The starting design, a nanobody against the Holliday junction nuclease RuvC from an unclassified Caudoviricetes virus, had no dependable placement on its target. All structures and binding effects described here, however plausible, were computed rather than measured.

Target sequence: MNRGLYRSLGLDPGSRNLGYGVLDIDLVQAMKDKFQTEVKHMESVLVDQIVRKYETRWFGRTERQRRLKSCGLFAQGLVEHFDPDCVVIEDAYLNRRQPTSYRSLSEGIIYLVEAIREVDETIPIYIIEAMRAKKAVGAKPKRGDDQKKIVKEAILNNKEIILPEDFLRKSEHAMDAVALSHFGCVEWWEENGCFYSTQ

Starting nanobody: QVQLQESGGGLVQAGGSLRLSCAASGSISGFINVGWYRQAPGKEREQVAGIFKYGGTVYADSVKGRFTISRDNDTVYLQMNSLKPEDTAVYYCAAKPFSIFDFDEDDHYWGQGTQVTVSS

Residues were numbered sequentially along each chain, without an antibody scheme, and every substitution was in the binder.

Round 1 made Phe98Trp in CDR3, where the phenylalanine had no assignable contacts. Predicted affinity increased, making this the running best. Trp98 lay against target Gly77 and His81, and its broad indole probably suited the room that glycine leaves on a helix surface.

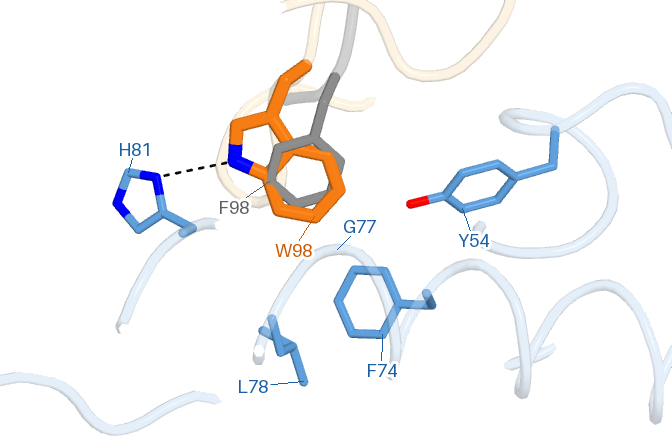
Phe98Trp, with the old side chain gray, the new one orange, and target residues including Gly77 and His81 blue. Dashes in these pictures mark polar contacts in a single prediction; only those that persist from model to model count as bonds in the text.

Round 2 combined Val58Asp/Ser99Ile. The CDR2 valine had rested on target Trp58 and Phe59, while the CDR3 serine grazed target Lys53. The modelled interaction got stronger, and both were kept. Asp58 hydrogen-bonded to the backbone of target Arg57, and Ile99 met target Tyr54 through packing and a backbone hydrogen bond. Either could have supplied the gain.

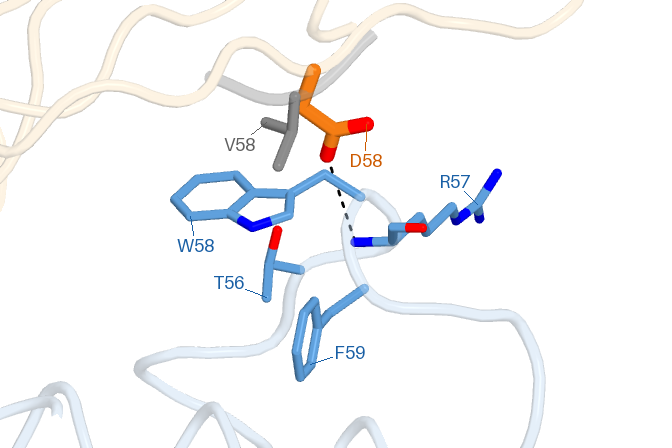
Val58Asp beside target Arg57, Trp58 and Phe59.

Round 3 tried Asn33Tyr/Lys96Glu/Ile99Asp. Asn33 in CDR1 had lacked a steady partner, Lys96 in CDR3 had bonded to the backbone of target Lys53, and Ile99 had held target Tyr54. The set was expected to help and was carried forward. Tyr33 leaned on target Arg57 and Glu96 formed a salt bridge with it, while Asp99 only brushed target Lys53. Replacing a positive charge with acids plausibly suited this basic patch.

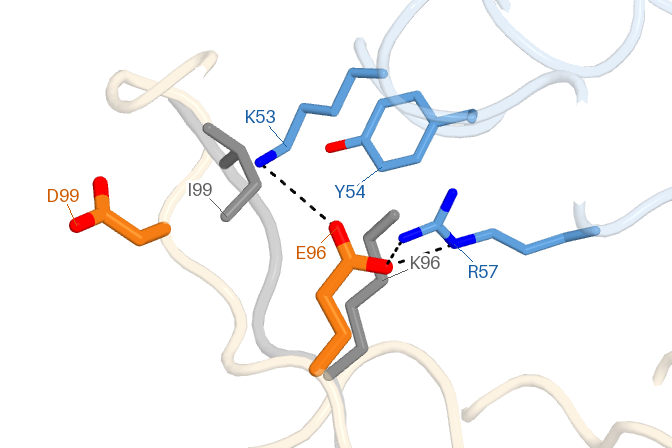
Lys96Glu/Ile99Asp with target Lys53, Tyr54 and Arg57.

Round 4 introduced Phe103Leu/Asp104Glu/Asp106Asn in CDR3. The phenylalanine had touched target Val45, Gln49, Ile50 and Lys53; neither aspartate had a lasting contact. Predicted affinity rose, giving a new running best. Leu103 kept those partners and added target Phe74, Glu104 hydrogen-bonded to target Gln49, and Asn106 skimmed target Arg57. A closer hydrophobic fit and glutamate's longer reach may both have contributed.

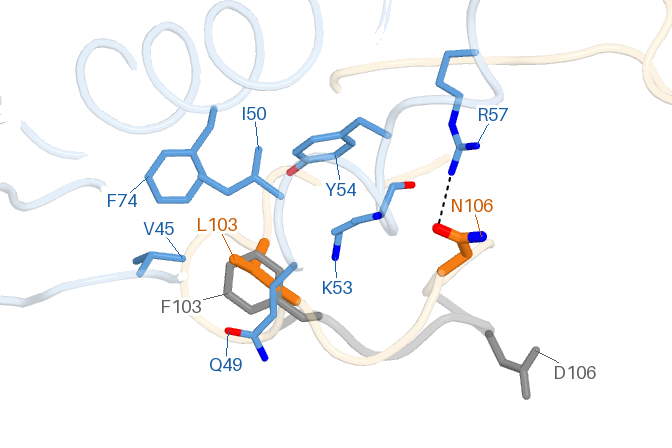
Phe103Leu/Asp106Asn with target Val45, Ile50, Arg57 and Phe74.

Round 5 tested Ile32Asp/Trp98Phe/Ile100Val. Ile32 in CDR1 had contacted target Tyr54 and Leu73. In CDR3, Trp98 had covered target Gln76, Gly77 and Glu80, and Ile100 target Phe74, Gly77, Leu78 and His81. Predicted affinity decreased sharply, and the set was dropped. Phe98 shifted toward target Tyr54, and Val100 lost target His81. Asp32 gained a salt bridge to target Arg57 but sat near target Glu80, so repulsion and lost packing may have outweighed it.

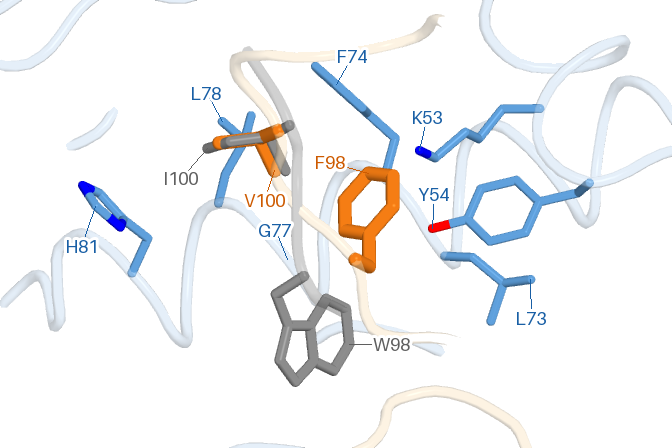
Trp98Phe/Ile100Val with target Tyr54, Phe74, Gly77 and His81.

In round 6 came Tyr33Asp/Phe52Glu. Both rings had lain against target Arg57, with Phe52 in CDR2 also reaching target Trp58 and Leu73. By the model, the variant was far less likely to bind, and it was discarded. No reliable pose remained to inspect, but the result suggested that acids could not replace aromatic packing around that arginine.

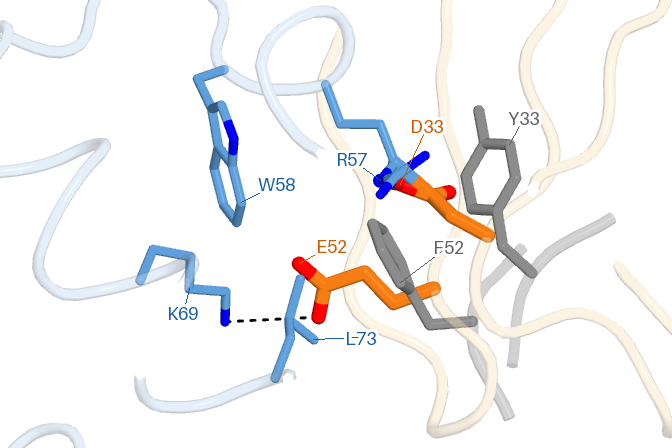
Tyr33Asp/Phe52Glu with target Arg57, Trp58 and Leu73.

Round 7 made Ile28Leu/Gly56Ser/Ile100Val. Ile28 in CDR1 and Gly56 in CDR2 had no stable contacts, whereas Ile100 sat on the target helix bearing His81. The modelled interaction got weaker, leaving the running best unchanged. Leu28 stayed unengaged and Ser56 hydrogen-bonded to target Glu118, but Val100 lost target His81 and binder Trp98 lost target Glu80. The new bond apparently did not offset the other changes.

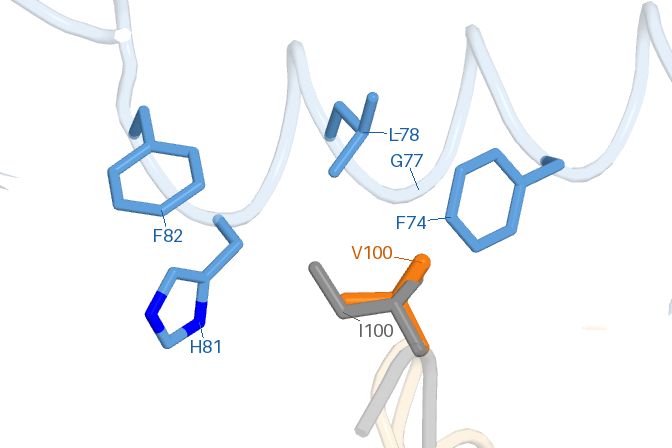
Ile100Val against target Phe74, Leu78 and His81.

Round 8 used Gly30Ser/Gly56Ser/Ile100Val, changing the same helix-facing isoleucine and two glycines without steady partners. The combination was expected to hurt and was set aside. Ser30 in CDR1 found no partner, Ser56 merely grazed target Lys69, and Val100 again fell short of target His81. The cost could not be assigned to one substitution.

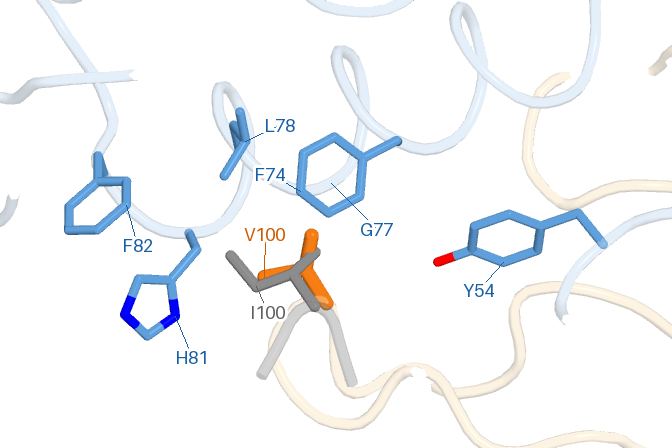
Ile100Val with target Tyr54, Phe74 and His81.

Round 9 paired Ile100Val/Glu105Gly, the CDR3 glutamate having made a backbone hydrogen bond to target Lys53. Predicted affinity was about the same, so the running best stood. Gly105 preserved that bond, which needs no side chain. Val100 lost target His81 while binder Phe101 gained target Tyr20, suggesting that valine was tolerable here.

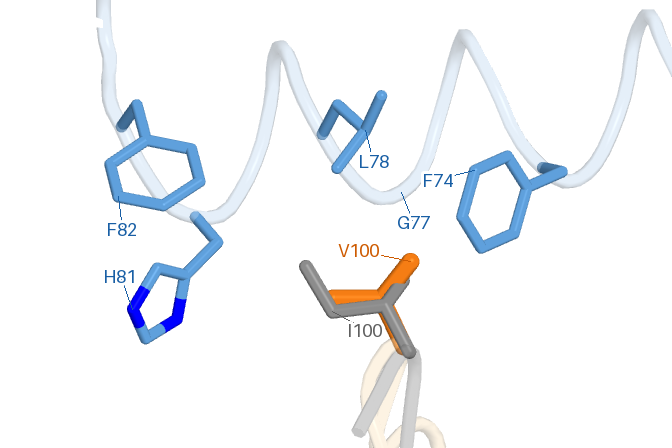
Ile100Val beside target Gly77, Leu78 and His81.

Round 10 took Gly56Ser/Ile100Val, altering just the unengaged glycine and the helix-facing isoleucine. Predicted affinity decreased, and neither was kept. Ser56 had no steady partner, and binder Ile32, Trp98, Val100 and Leu103 all lost some packing. Given round 9, serine was the likelier liability, perhaps because the loop needed glycine's backbone freedom.

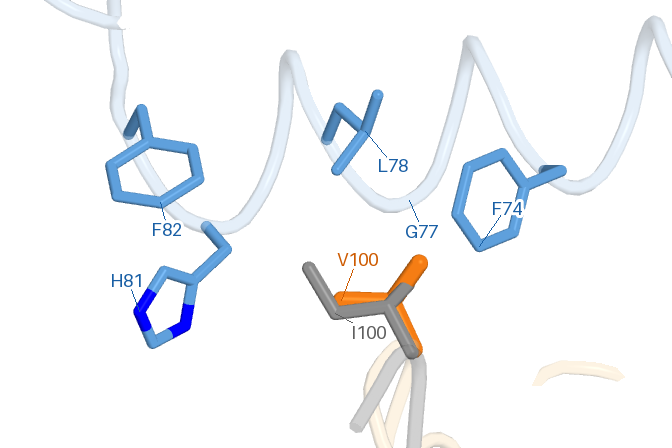
Ile100Val near target Phe74, His81 and Phe82.

Round 11 brought Phe101Tyr/Leu103Trp to CDR3. Phe101 had nestled against target His41, His81 and Phe82, and Leu103 against the patch around target Ile50. The modelled interaction became much weaker, and the pair was rejected. Tyr101 retained only target His41, while Trp103 still reached target Val45, Ile50 and Phe74. Binder Trp98 and Ile100 also lost contacts, as though the added bulk had displaced the loop.

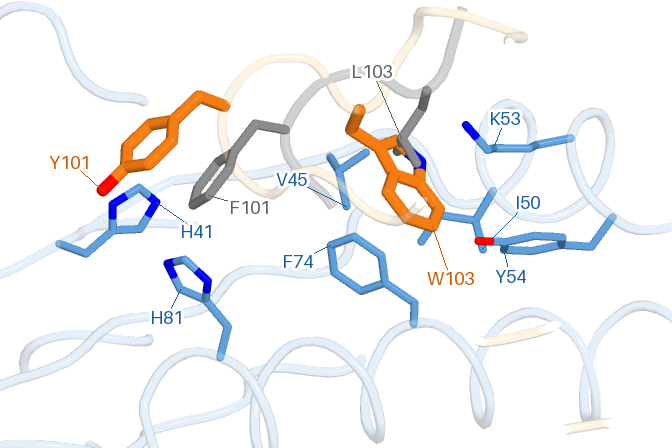
Phe101Tyr/Leu103Trp with target His41, Ile50, Phe74 and His81.

Round 12 changed CDR1 with Gly30Ser/Phe31Leu/Ile32Asn. Only the isoleucine had steady partners, target Tyr54 and Leu73. The model made this variant less likely to bind, and it was not retained. Ser30 and Leu31 remained unengaged, and Asn32 only skimmed target Tyr54, Arg57 and Leu73. An amide probably suited this hydrophobic spot poorly.

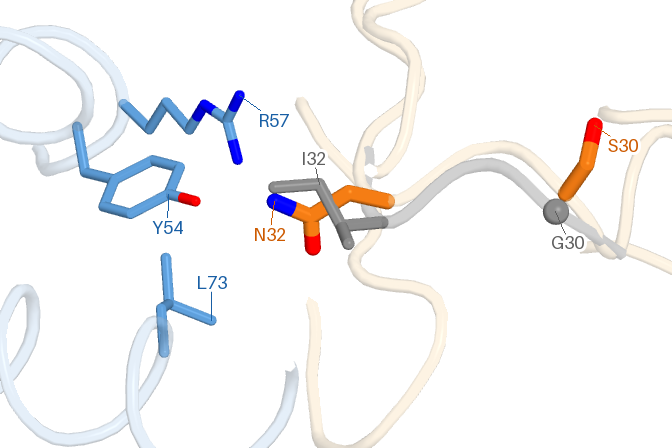
Gly30Ser/Ile32Asn with target Tyr54, Arg57 and Leu73.

Round 13 applied Phe52Val/Tyr59Arg in CDR2. Phe52 had spanned target Arg57, Trp58 and Leu73, while Tyr59 brushed target Phe59. Predicted affinity fell, and the running best stayed. Arg59 made the same glancing contact, but Val52 reached only target Trp58, presumably being too short to replace the ring.

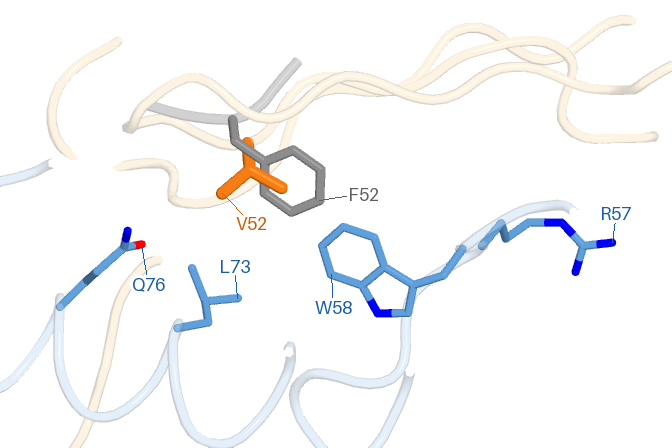
Phe52Val with target Arg57, Trp58 and Leu73.

Round 14 tried Ile32Tyr/Tyr54Ile/Tyr59Trp. The binder's Tyr54, in CDR2, had touched target Gln76, Glu118 and Val119 and hydrogen-bonded to target Glu80; Ile32 and Tyr59 sat as before. The set was expected to hurt greatly and was dropped. Tyr32 and Trp59 kept their predecessors' partners, but Ile54 lost the hydrogen bond and target Glu118. That loss, or crowding by the larger rings, could explain the decline.

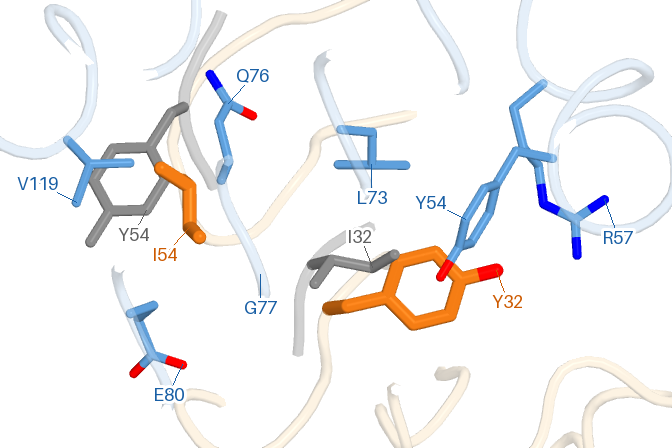
Ile32Tyr/Tyr54Ile with target Tyr54, Leu73, Glu80 and Val119.

Round 15 made His108Thr in CDR3, where the histidine had lightly touched target Arg57. The modelled interaction weakened, so histidine stayed. Thr108 had no steady contact, and binder Ile32 lost target Tyr54. These small shifts did not clearly explain the result.

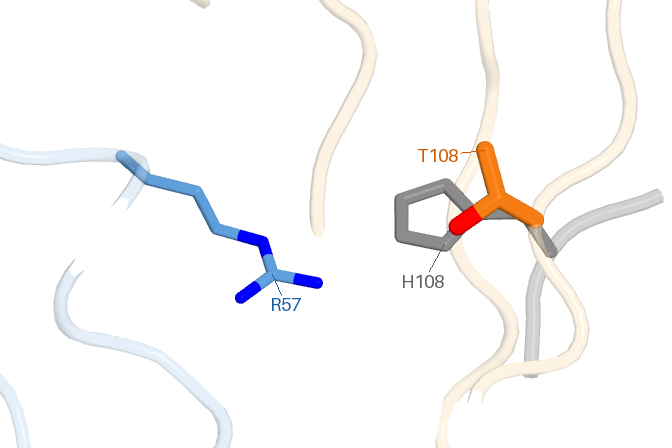
His108Thr near target Arg57.

Round 16 combined Trp98Phe/Ile100Val, whose original side chains both lay over target Gly77. Predicted affinity decreased, and the pair was not adopted. Phe98 kept target Gln76, Gly77 and Glu80, while Val100 lost target His81. Rounds 1 and 9 pointed to the smaller ring as the likelier cause.

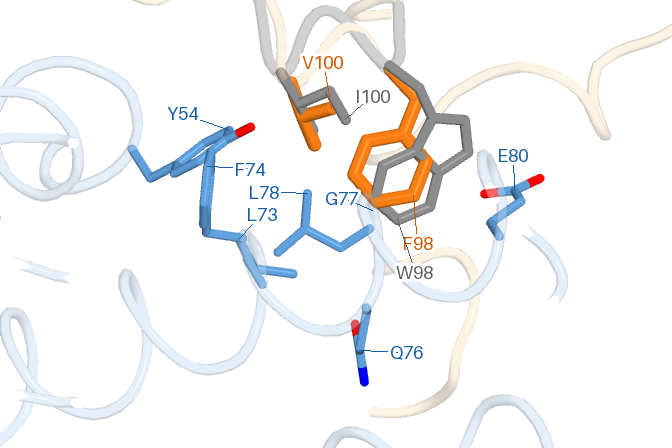
Trp98Phe/Ile100Val with target Gln76, Gly77, Leu78 and Glu80.

The overall best was the round 4 design, carrying Asn33Tyr/Val58Asp/Lys96Glu/Phe98Trp/Ser99Asp/Phe103Leu/Asp104Glu/Asp106Asn. By the model, it was far more likely to bind than the start, although confidence in its interface was only moderate.

Its sequence: QVQLQESGGGLVQAGGSLRLSCAASGSISGFIYVGWYRQAPGKEREQVAGIFKYGGTDYADSVKGRFTISRDNDTVYLQMNSLKPEDTAVYYCAAEPWDIFDLEENDHYWGQGTQVTVSS

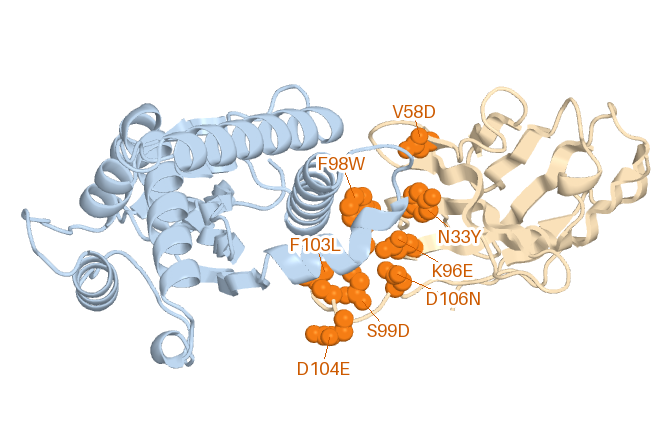
The whole final complex, with the target pale blue, the binder pale orange and side chains that differ from the start as orange spheres.

The predictions favored a hydrophobic CDR3 across the target's helices: tryptophan at 98 over target Gly77, a branched aliphatic residue at 100, phenylalanine at 101 and leucine at 103. Around target Arg57 they favored binder Tyr33 and Phe52 for packing and Glu96 for charge, with nonpolar Ile32 nearby. Polar contacts completed the site, with binder Lys53 and Tyr54 engaging target Glu80, binder Asp58 pairing with target Arg61, and binder Glu104 bonding to target Gln49.

They disfavored polar residues at binder position 32, loss of the rings at 33, 52 or 54, extra bulk at 101 and 103, serine at 56 and threonine at 108. Only Phe98Trp and His108Thr were tested alone, so the other preferences remained inferences from grouped substitutions and modelled contacts.